# Side-chain replacements in a nanobody directed at a Bacteroidota sugar transferase

The target was a nucleotide-diphospho-sugar transferase from Bacteroidota.

Target sequence: MVETTTINNTTTASAETIVMMVSIGNRVHLSNFTYPRLAAWAASHGYSCMLVKKKIITDDRAPHFNKLIAHRLAPGFKRYIIIDDDLMLKAGSPPLPDFDESKVGLCEDPVQSNTPAPHVKWTANTGFIAAYHHSLHLLEQAYQNGEYPYNCWDDSGKGIWGPHDQAALNNILFQKNLVHQLDSRWNYQLVVDYYTNRGKGWYKWTQSRFYRLGFYISLFLPFSKNKKLLKQSYGLHMTMGLYPKFFSLIFK

Starting nanobody, numbered sequentially along the chain: EVQLVESGGGLVQAGGSLRLSCAASGFTGPIIMMDWYRQAPGKQRVVVASILIDGSTTYSNSVKGRFTISRDNAKNTVYLQMNSLKPEDTAVYYCAAVTVVRGTFETDKYWGQGTQVTVSS

Co-folded model of the target and the binder:
Amino acid sequence: MVETTTINNTTTASAETIVMMVSIGNRVHLSNFTYPRLAAWAASHGYSCMLVKKKIITDDRAPHFNKLIAHRLAPGFKRYIIIDDDLMLKAGSPPLPDFDESKVGLCEDPVQSNTPAPHVKWTANTGFIAAYHHSLHLLEQAYQNGEYPYNCWDDSGKGIWGPHDQAALNNILFQKNLVHQLDSRWNYQLVVDYYTNRGKGWYKWTQSRFYRLGFYISLFLPFSKNKKLLKQSYGLHMTMGLYPKFFSLIFK
Amino acid sequence: EVQLVESGGGLVQAGGSLRLSCAASGFTGPIIMMDWYRQAPGKQRVVVASILIDGSTTYSNSVKGRFTISRDNAKNTVYLQMNSLKPEDTAVYYCAAVTVVRGTFETDKYWGQGTQVTVSS
């Protein structure tokens, strides 16, 4: 264990971890609901916390790449947790467990791409990125490499995720075998899971109002699978246009 | 109390060089990022170079390889070395600084008054 404060003793120190939510652009409709919870969670574990609303990059690349260099704003931490502004964390979630400091921790994406990227063994979602000082160079390398033509879609040929930072980071981490798989509860895409459970061709149902209404209704049914899974999650990744105000009321 | 003062602008021939300075004073906490912006006549103000608290730098594509941003922590001063100047570099150049307020790294709040750079063809 590198230098730590004696407070909360043994393995944890208040200056060791910083949590950074990246919310660049006109996105207060998300961060107003997600950042206060992140800040409360961070405070409960002695983590530092920062909301990043200002663009760091100065070239013309996609703004998603700011996540890969956000750590530059806060040198001197041992661990960095970088989170999308559409990820709503429960304030009572446990501390993030430590892992191999040479690796970058990501959660598995429910959509496993069949793109021509054979070294990517399982698609990792960059909505929740955990890195250490010793692994920040991997984020920097992904940033320097830039765009990688990789999508988290099935054979339909349509991409619904930003390829930018996720594609770049998946490429380098799997190429080097330096990805650590985090528990999916930290970055749980419940709505995507709901659709993928409709079977092959699931993406066509994402446009169905009937299936979307069914998803929301299931969250009110006692003992429903979706309500149970929502309750078990630490971080709800509100992809596919989920409403943050609604989830701020039911995801506690 | 918080002040950013630019200097070093002027008239220069195409292909020439200038060095801009931005002296910062009155800040109570660390300056996380310092930027050089420019505003050409009739255009919006755009960032051209930035230096972050960790010492790393970023550049716009239009100036990469020609401009160098640097900082002297002892003097609390940021510089923009501008080489191989072109007429299209003609603009008012502004220094800006960003701190963290209540855990938020937000838009540039502190600005200098600007210094004119004119590159003749």
């Amino acid at each position: 264990m590198v230098e730590t404060t004696t407070i909360n003793n043994t393995t944890t120190a208040s200056a060791e971890t910083i949590v950074m939510m990246v919310s660049i652009g006109n996105r207060v409709h998300l961060s107003n609901f997600t950042y206060p919870r992140l800040a409360a969670w961070a405070a409960s574990h002695g983590y530092s916390c920062m909301l990043v609303k200002k663009k760091i990059i100065t070239d013309d690349r996609a703004p998603h790449f700011n996540k890969l260099i956000a750590h530059r704003l806060a040198p001197g931490f041992k661990r960095y947790i970088i989170i999308d502004d559409d990820l709503m964390l429960k304030a009572g979630s446990p501390p993030l467990p430590d892992f191999d400091e040479s690796k970058v921790g990501l959660c598995e994406d429910p959509v496993q791409s069949n793109t021509p990227a054979p070294h990517v063994k399982w698609t990792a979602n960059t909505g929740f990125i955990a890195a250490y000082h010793h692994s920040l160079h991997l984020l920097e390398q992904a940033y320097q490499n830039g765009e990688y033509p990789y999508n988290c879609w099935d054979d339909s040929g349509k991409g619904i995720w930003g390829p930018h930072d996720q594609a770049a980071l998946n490429n380098i981490l799997f190429q080097k075998n330096l990805v650590h798989q985090l528990d999916s509860r930290w970055n749980y895409q419940l709505v995507v899971d709901y659709y993928t459970n409709r079977g092959k061709g699931w993406y066509k149902w994402t446009q169905s109002r009937f299936y979307r209404l069914g998803f929301y209704i299931s969250l009110f049914l006692p003992f429903s699978k979706n309500k149970k899974l929502l309750k078990q999650s630490y971080g709800l990744h509100m992809t596919m246009g989920l409403y943050p105000k609604f989830f701020s009321l039911i995801f506690k | 109390e918080v002040q950013l003062v630019e200097s070093g602008g002027g008239l220069v021939q195409a292909g020439g060089s200038l060095r801009l300075s931005c002296a910062a004073s009155g800040f109570t906490g660390p300056i996380i990022m310092m930027d050089w912006y420019r505003q050409a006549p009739g255009k919006q103000r755009v960032v051209v170079a930035s230096i972050l608290i960790d010492g790393s730098t970023t550049y716009s594509n239009s100036v990469k390889g020609r401009f160098t941003i640097s900082r002297d922590n002892a003097k609390n001063t940021v510089y923009l070395q501008m080489n191989s100047l072109k007429p299209e570099d003609t603009a008012v150049y502004y220094c800006a600084a960003v701190t963290v307020v209540r855990g938020t790294f937000e838009t540039d709040k502190y600005w200098g008054q600007g210094t004119q750079v004119t590159v003749s063809s």

All complexes were modelled, and all binding outcomes were predicted from those models rather than measured.

## The binder's loops around target K54 and L73

Judged against the running best, initially the starting design, the combination of M33Y, L52H, S56G and T107Y was predicted to confer greatly diminished binding. Binder M33 had rested against target K54 and I56, L52 against target I56, R72 and L73, and S56 against target R72, while T107 only grazed target K54. A bulky tyrosine and a polar histidine may have suited this partly hydrophobic patch poorly, but the variant could not be placed reliably, and no single replacement could be blamed.

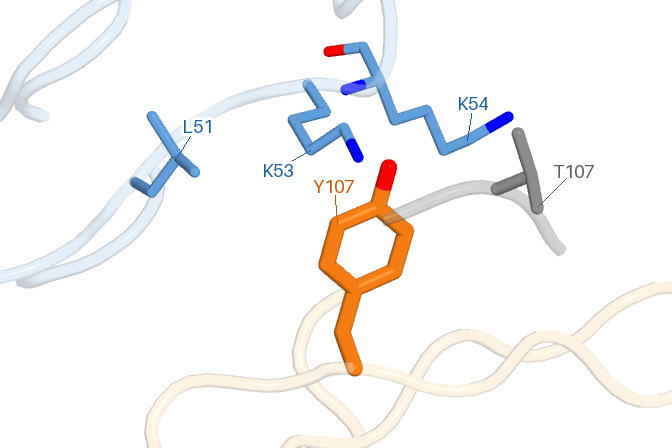
T107Y near target L51, K53 and K54, with the variant laid onto the earlier pose, the old side chain in gray, the new one in orange and target residues in blue. Throughout, dashed lines are the polar contacts of just the one model drawn; the text follows the consensus of the predictions, so the two can differ.

According to the prediction, the variant carrying I32T, M33Y, F105Y and T107Y bound far worse than the running best. Binder F105 had paired its backbone with target L51, K53 and K54 and lain against V52, K54 and L73. The variant adopted a different pose, in which binder Y105 met target M50 while Y107 took over much of the vacated surface. Binder position 32 moved from target L73 to P75, and position 33 from target K54 and I56 to R72. The new contacts apparently did not compensate for the lost backbone pairing.

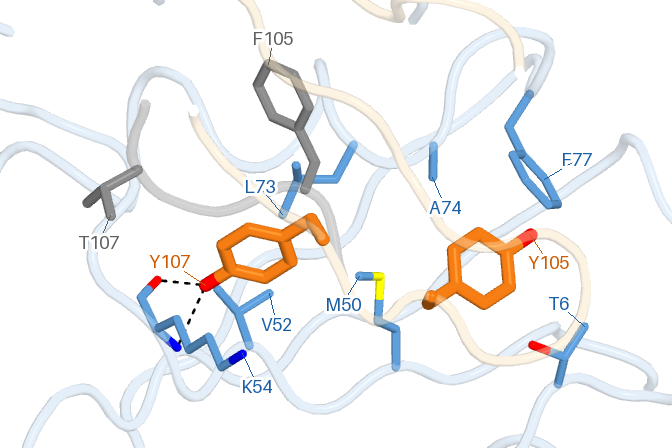
F105Y and T107Y near target M50, V52, K54 and L73, with the old binder laid onto the new pose.

Relative to the running best, K109E seemed in the model to favor complex formation, and it was carried forward. Binder K109, in CDR3, had made no lasting contact, whereas the glutamate lay against target K54 and formed a salt bridge with it, a plausible source of the gain.

The pose also shifted. Binder S60 lost its hydrogen bond to target T58, and binder G103 and T104 left target L51. In exchange, T104 made a backbone hydrogen bond to target Y35, F105 reached target C49, and E106 settled against target L51.

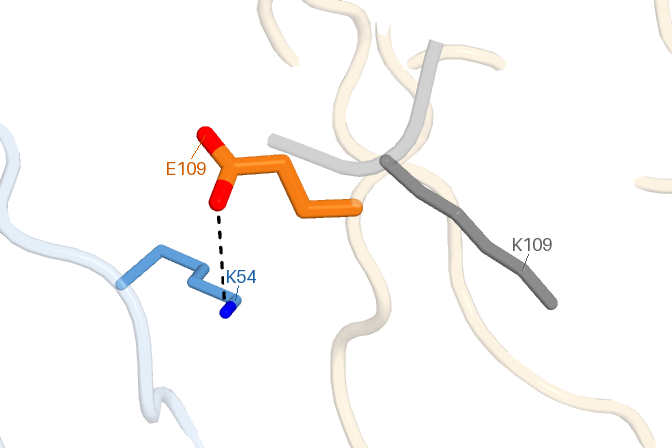
K109E beside target K54.

## CDR2 beside target R72 and P75

The D54S variant's predicted hold on the target was looser than that of the running best. Serine kept the aspartate's contacts with target R72 and P75 and added a hydrogen bond to the R72 backbone, but binder S56 lost touch with that arginine. Removing a negative charge near R72 may have cost more than the new bond returned.

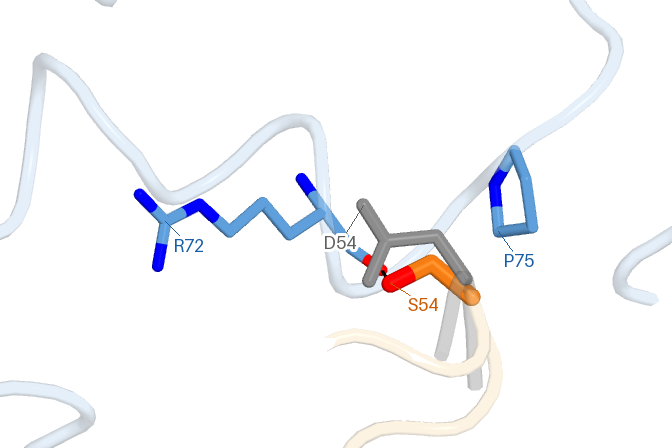
D54S beside target R72 and P75.

For I53E, the computed verdict was binding much weakened relative to the running best. Binder I53 had nestled among target I7, L73 and P75, and the variant yielded no dependable complex. These neighbours are all nonpolar, so they probably offered a carboxylate nothing in return for the water it would have to shed.

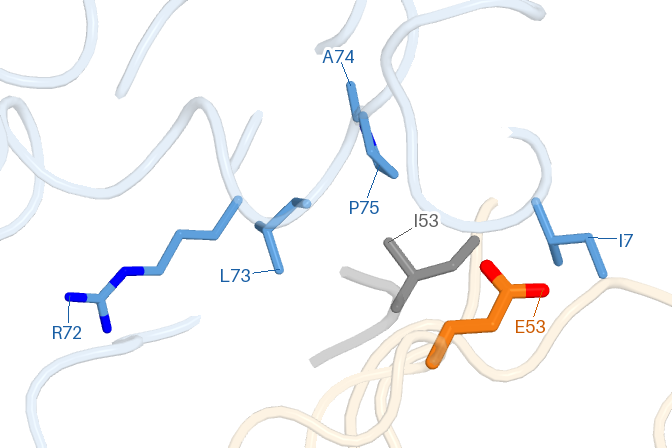
I53E among target I7, R72, L73, A74 and P75.

## CDR3 and CDR2 along target C49 to T58

The model suggested that D54E, V98G, F105Y and E109W together left affinity far lower than that of the running best. Binder D54 had touched target R72 and P75, F105 had engaged target C49 and L51, and both V98 and E109 had flanked target K54. No convincing arrangement emerged for the variant. Removing the valine side chain and the glutamate charge may have left the lysine poorly supported, although the effects could not be separated.

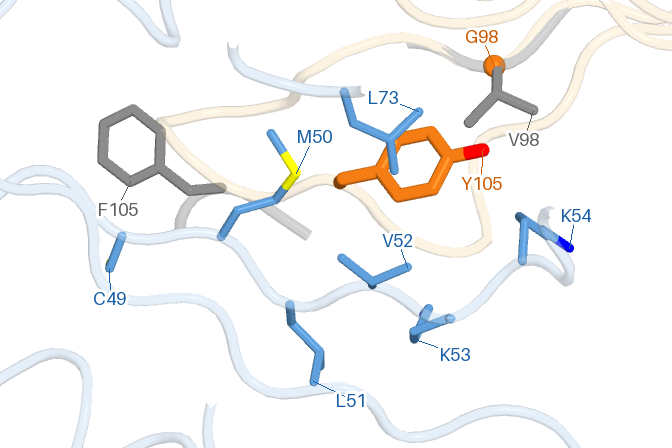
F105Y and V98G near target C49 to K54 and L73, with the variant laid onto the earlier pose.

Judged against the running best, D54W, S56W, T58R and Y59R conferred sharply diminished predicted binding. Binder D54 and S56 had bordered target R72, while binder T58 and Y59 had hydrogen-bonded to the target's own T58. The variant's placement was uncertain. The tryptophans may have crowded the site, and the added arginines may have been repelled by target R72.

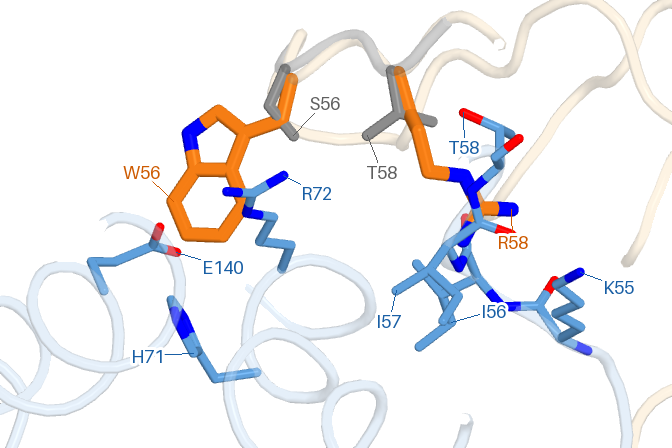
T58R and S56W near target I56, T58, R72 and E140, with the variant laid onto the earlier pose.

According to the prediction, the variant combining P30L, S50P, E106S and T107P bound far worse than the running best. Binder P30 had touched target I7, and S50 had only brushed target I56 and T58. Binder E106 had formed a salt bridge with target K53, while T107 lay against target M50 and hydrogen-bonded to the backbone of L51 and K53. Serine carries no charge and proline has no amide hydrogen, so both attachments were plausibly disrupted, but there was no reliable pose to confirm this.

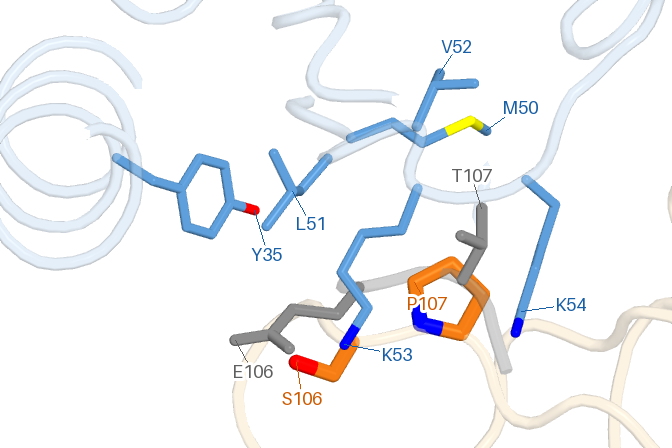
T107P and E106S near target Y35 and M50 to K54, with the variant laid onto the earlier pose.

## The surface around target R72 and L73

Relative to the running best, I53L seemed in the model to disfavor complex formation strongly. Leucine kept the contacts with target L73 and P75 and exchanged target I7 for N8. Binder M33 even gained a contact with target L73, and D54 a backbone hydrogen bond with target R72. These contacts did not explain the loss, though the result, taken with I53E, suggested a need for isoleucine's particular shape as well as its hydrophobicity.

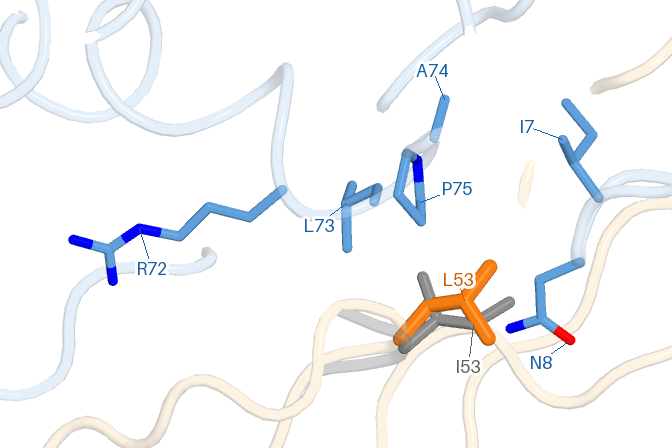
I53L among target I7, N8, L73 and P75.

The L52F variant's computed hold on the target was firmer, and it became the running best. Phenylalanine met the same target residues as leucine had, namely I56, R72 and L73. Binder M33 also gained a contact with target L73, although the hydrogen bond between binder T58 and target T58 disappeared. The larger, flat ring probably covered the nonpolar side chains more fully while giving the arginine a surface to lie against.

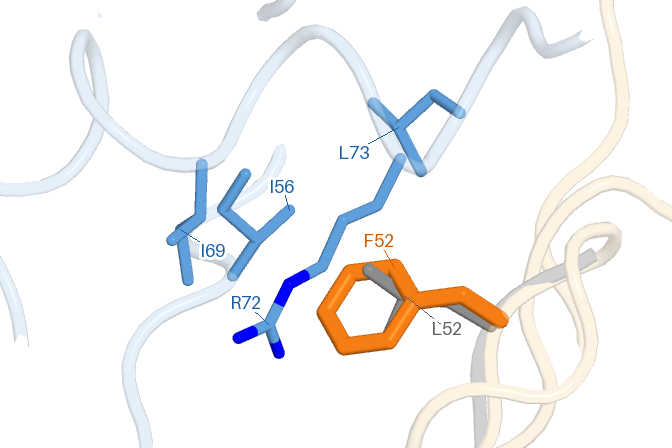
L52F among target I56, I69, R72 and L73.

For S56R, the predicted binding was essentially unchanged relative to the running best, and serine was retained. Like the serine, the new arginine touched target R72. It also formed a salt bridge with target E140, and binder T58 regained its hydrogen bond to target T58. Its positive charge sat close to that of R72, however, so attraction and repulsion may have roughly cancelled.

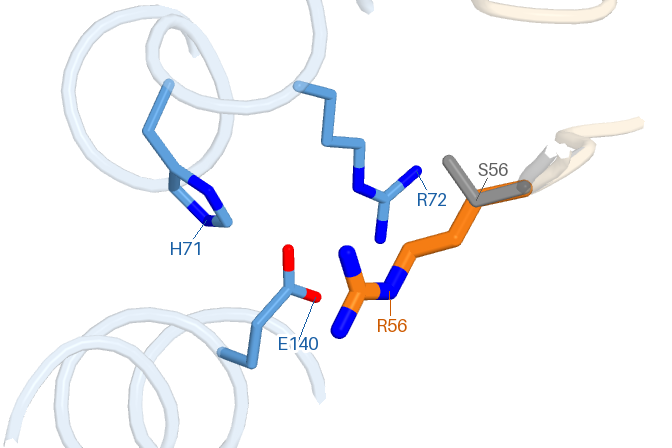
S56R beside target H71, R72 and E140.

## Contacts with the target's strand and helix

The model suggested that V100M left affinity lower than that of the running best. Binder V100 had made only glancing contact with target I7 and M50, whereas methionine rested fully against M50, in the target's strand. The contacts gave no clear reason for the decline, although immobilizing a long, flexible side chain can cost more than a small contact provides.

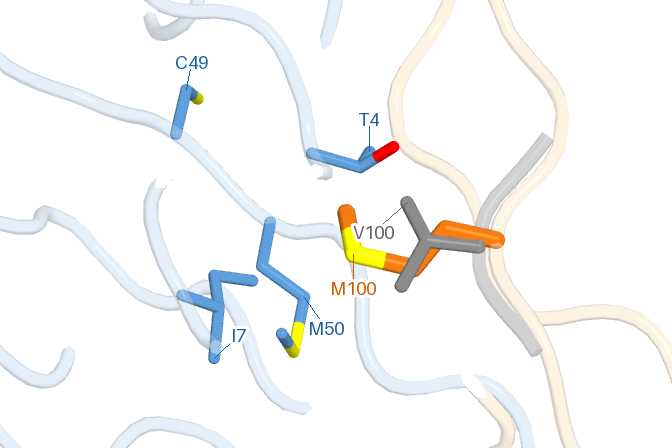
V100M near target T4, I7, C49 and M50.

Judged against the running best, M33L, D54S, T58D and F105G were predicted to confer improved binding, and all were carried forward. Binder L33 kept target K54 and I56 but released L73, and binder Y37 came to lie against K54. Binder S54 retained target R72 and P75 and added hydrogen bonding to the R72 backbone. Binder D58 stayed against target T58 and gained a salt bridge with R72, in the target's helix. Binder G105 gave up the contact with target C49 but preserved the backbone bond to L51.

No replacement could be credited alone. Because D54S had been unfavorable by itself, its effect may have depended on context, with D58 perhaps restoring the negative charge near target R72. Alternatively, the other replacements may simply have outweighed it.

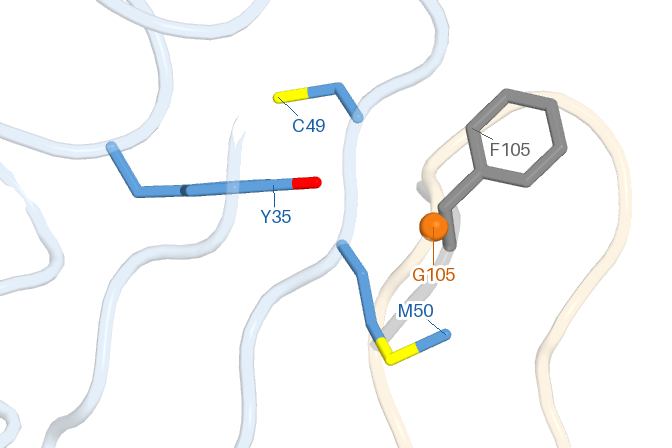
F105G near target Y35, C49 and M50.

According to the prediction, the S54M variant bound worse than the new running best. Methionine touched only target P75, abandoning the serine's packing and hydrogen bonding with R72. Binder I53 also lost target L73, and S56 lost target R72. Binder L33 did reach target L73, and D58 gained hydrogen bonds to target T58 and Y143, but these gains apparently fell short. The longer side chain probably kept this part of CDR2 from sitting close to the helix.

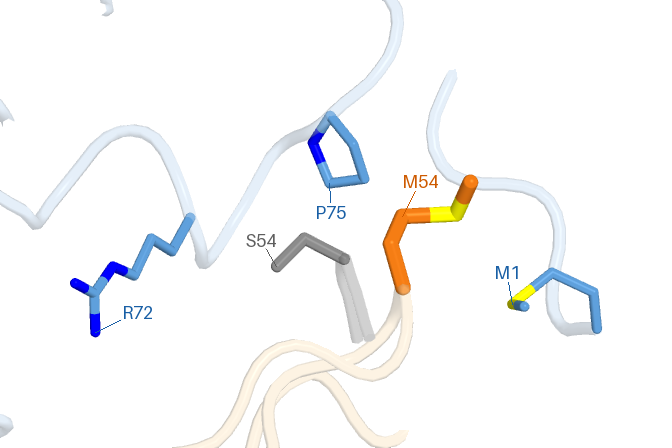
S54M near target M1, R72 and P75.

Relative to the running best, D108E seemed in the model to leave complex formation largely unaffected, and it was not adopted. Binder D108 had formed a salt bridge with target K54 in the starting design, but by this stage it only skimmed target K53. The glutamate made no persistent contact, so lengthening this peripheral side chain without altering its charge presumably mattered little.

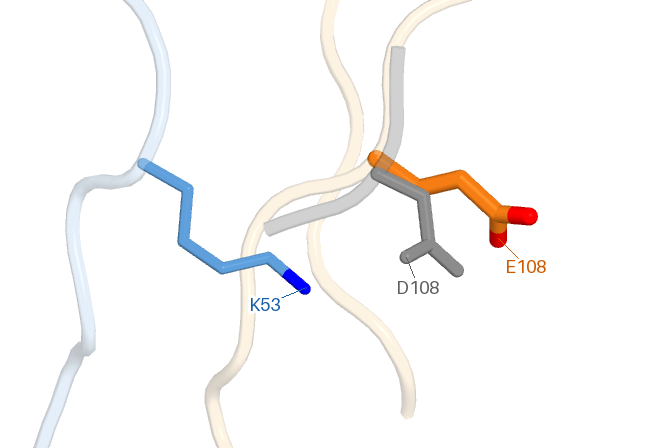
D108E near target K53.

## The interface as a whole

The best design overall carried M33L, L52F, D54S, T58D, F105G and K109E. It was predicted to bind far better than the starting nanobody, and its interface was modelled with confidence.

Final sequence: EVQLVESGGGLVQAGGSLRLSCAASGFTGPIILMDWYRQAPGKQRVVVASIFISGSTDYSNSVKGRFTISRDNAKNTVYLQMNSLKPEDTAVYYCAAVTVVRGTGETDEYWGQGTQVTVSS

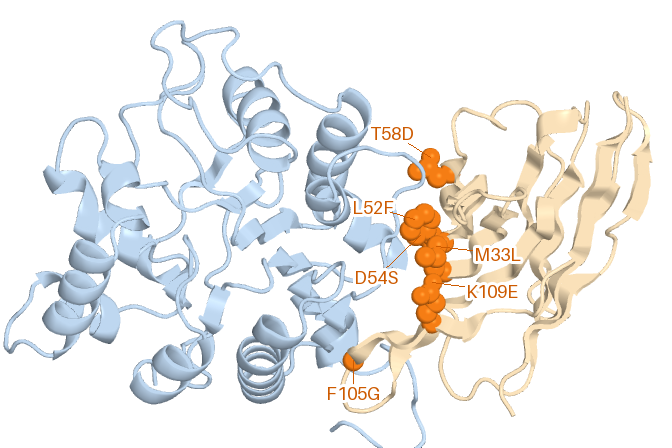
The whole final complex, with the target in pale blue, the binder in pale orange and the side chains that differ from the start as orange spheres.

The predictions favored a binder that combined hydrophobic packing, acidic partners for the target's basic residues, and backbone pairing. Binder I32, L33, F52 and I53 covered the nonpolar surface formed by target M50, I56, L73 and P75, with phenylalanine preferred to leucine at 52 and isoleucine strongly preferred at 53. Binder D35 and E109 paired with target K54, which binder Y37 and V98 also flanked, while E106 paired with target K53 and D58 with target R72. A small polar residue at binder position 54 stayed close to that arginine, although serine was retained only in a design with an acid at 58. Binder positions 105 and 107 bonded to the backbone of target L51, a role that needed no aromatic ring at 105 in the final context.

The predictions disfavored glutamate or even leucine at binder position 53, and methionine at 54 or 100. With less certainty, since the replacements came in groups, they also argued against tyrosine at 33, proline or tyrosine at 107, clustered bulky and basic residues in CDR2, and removal of the acids facing target K53 and K54.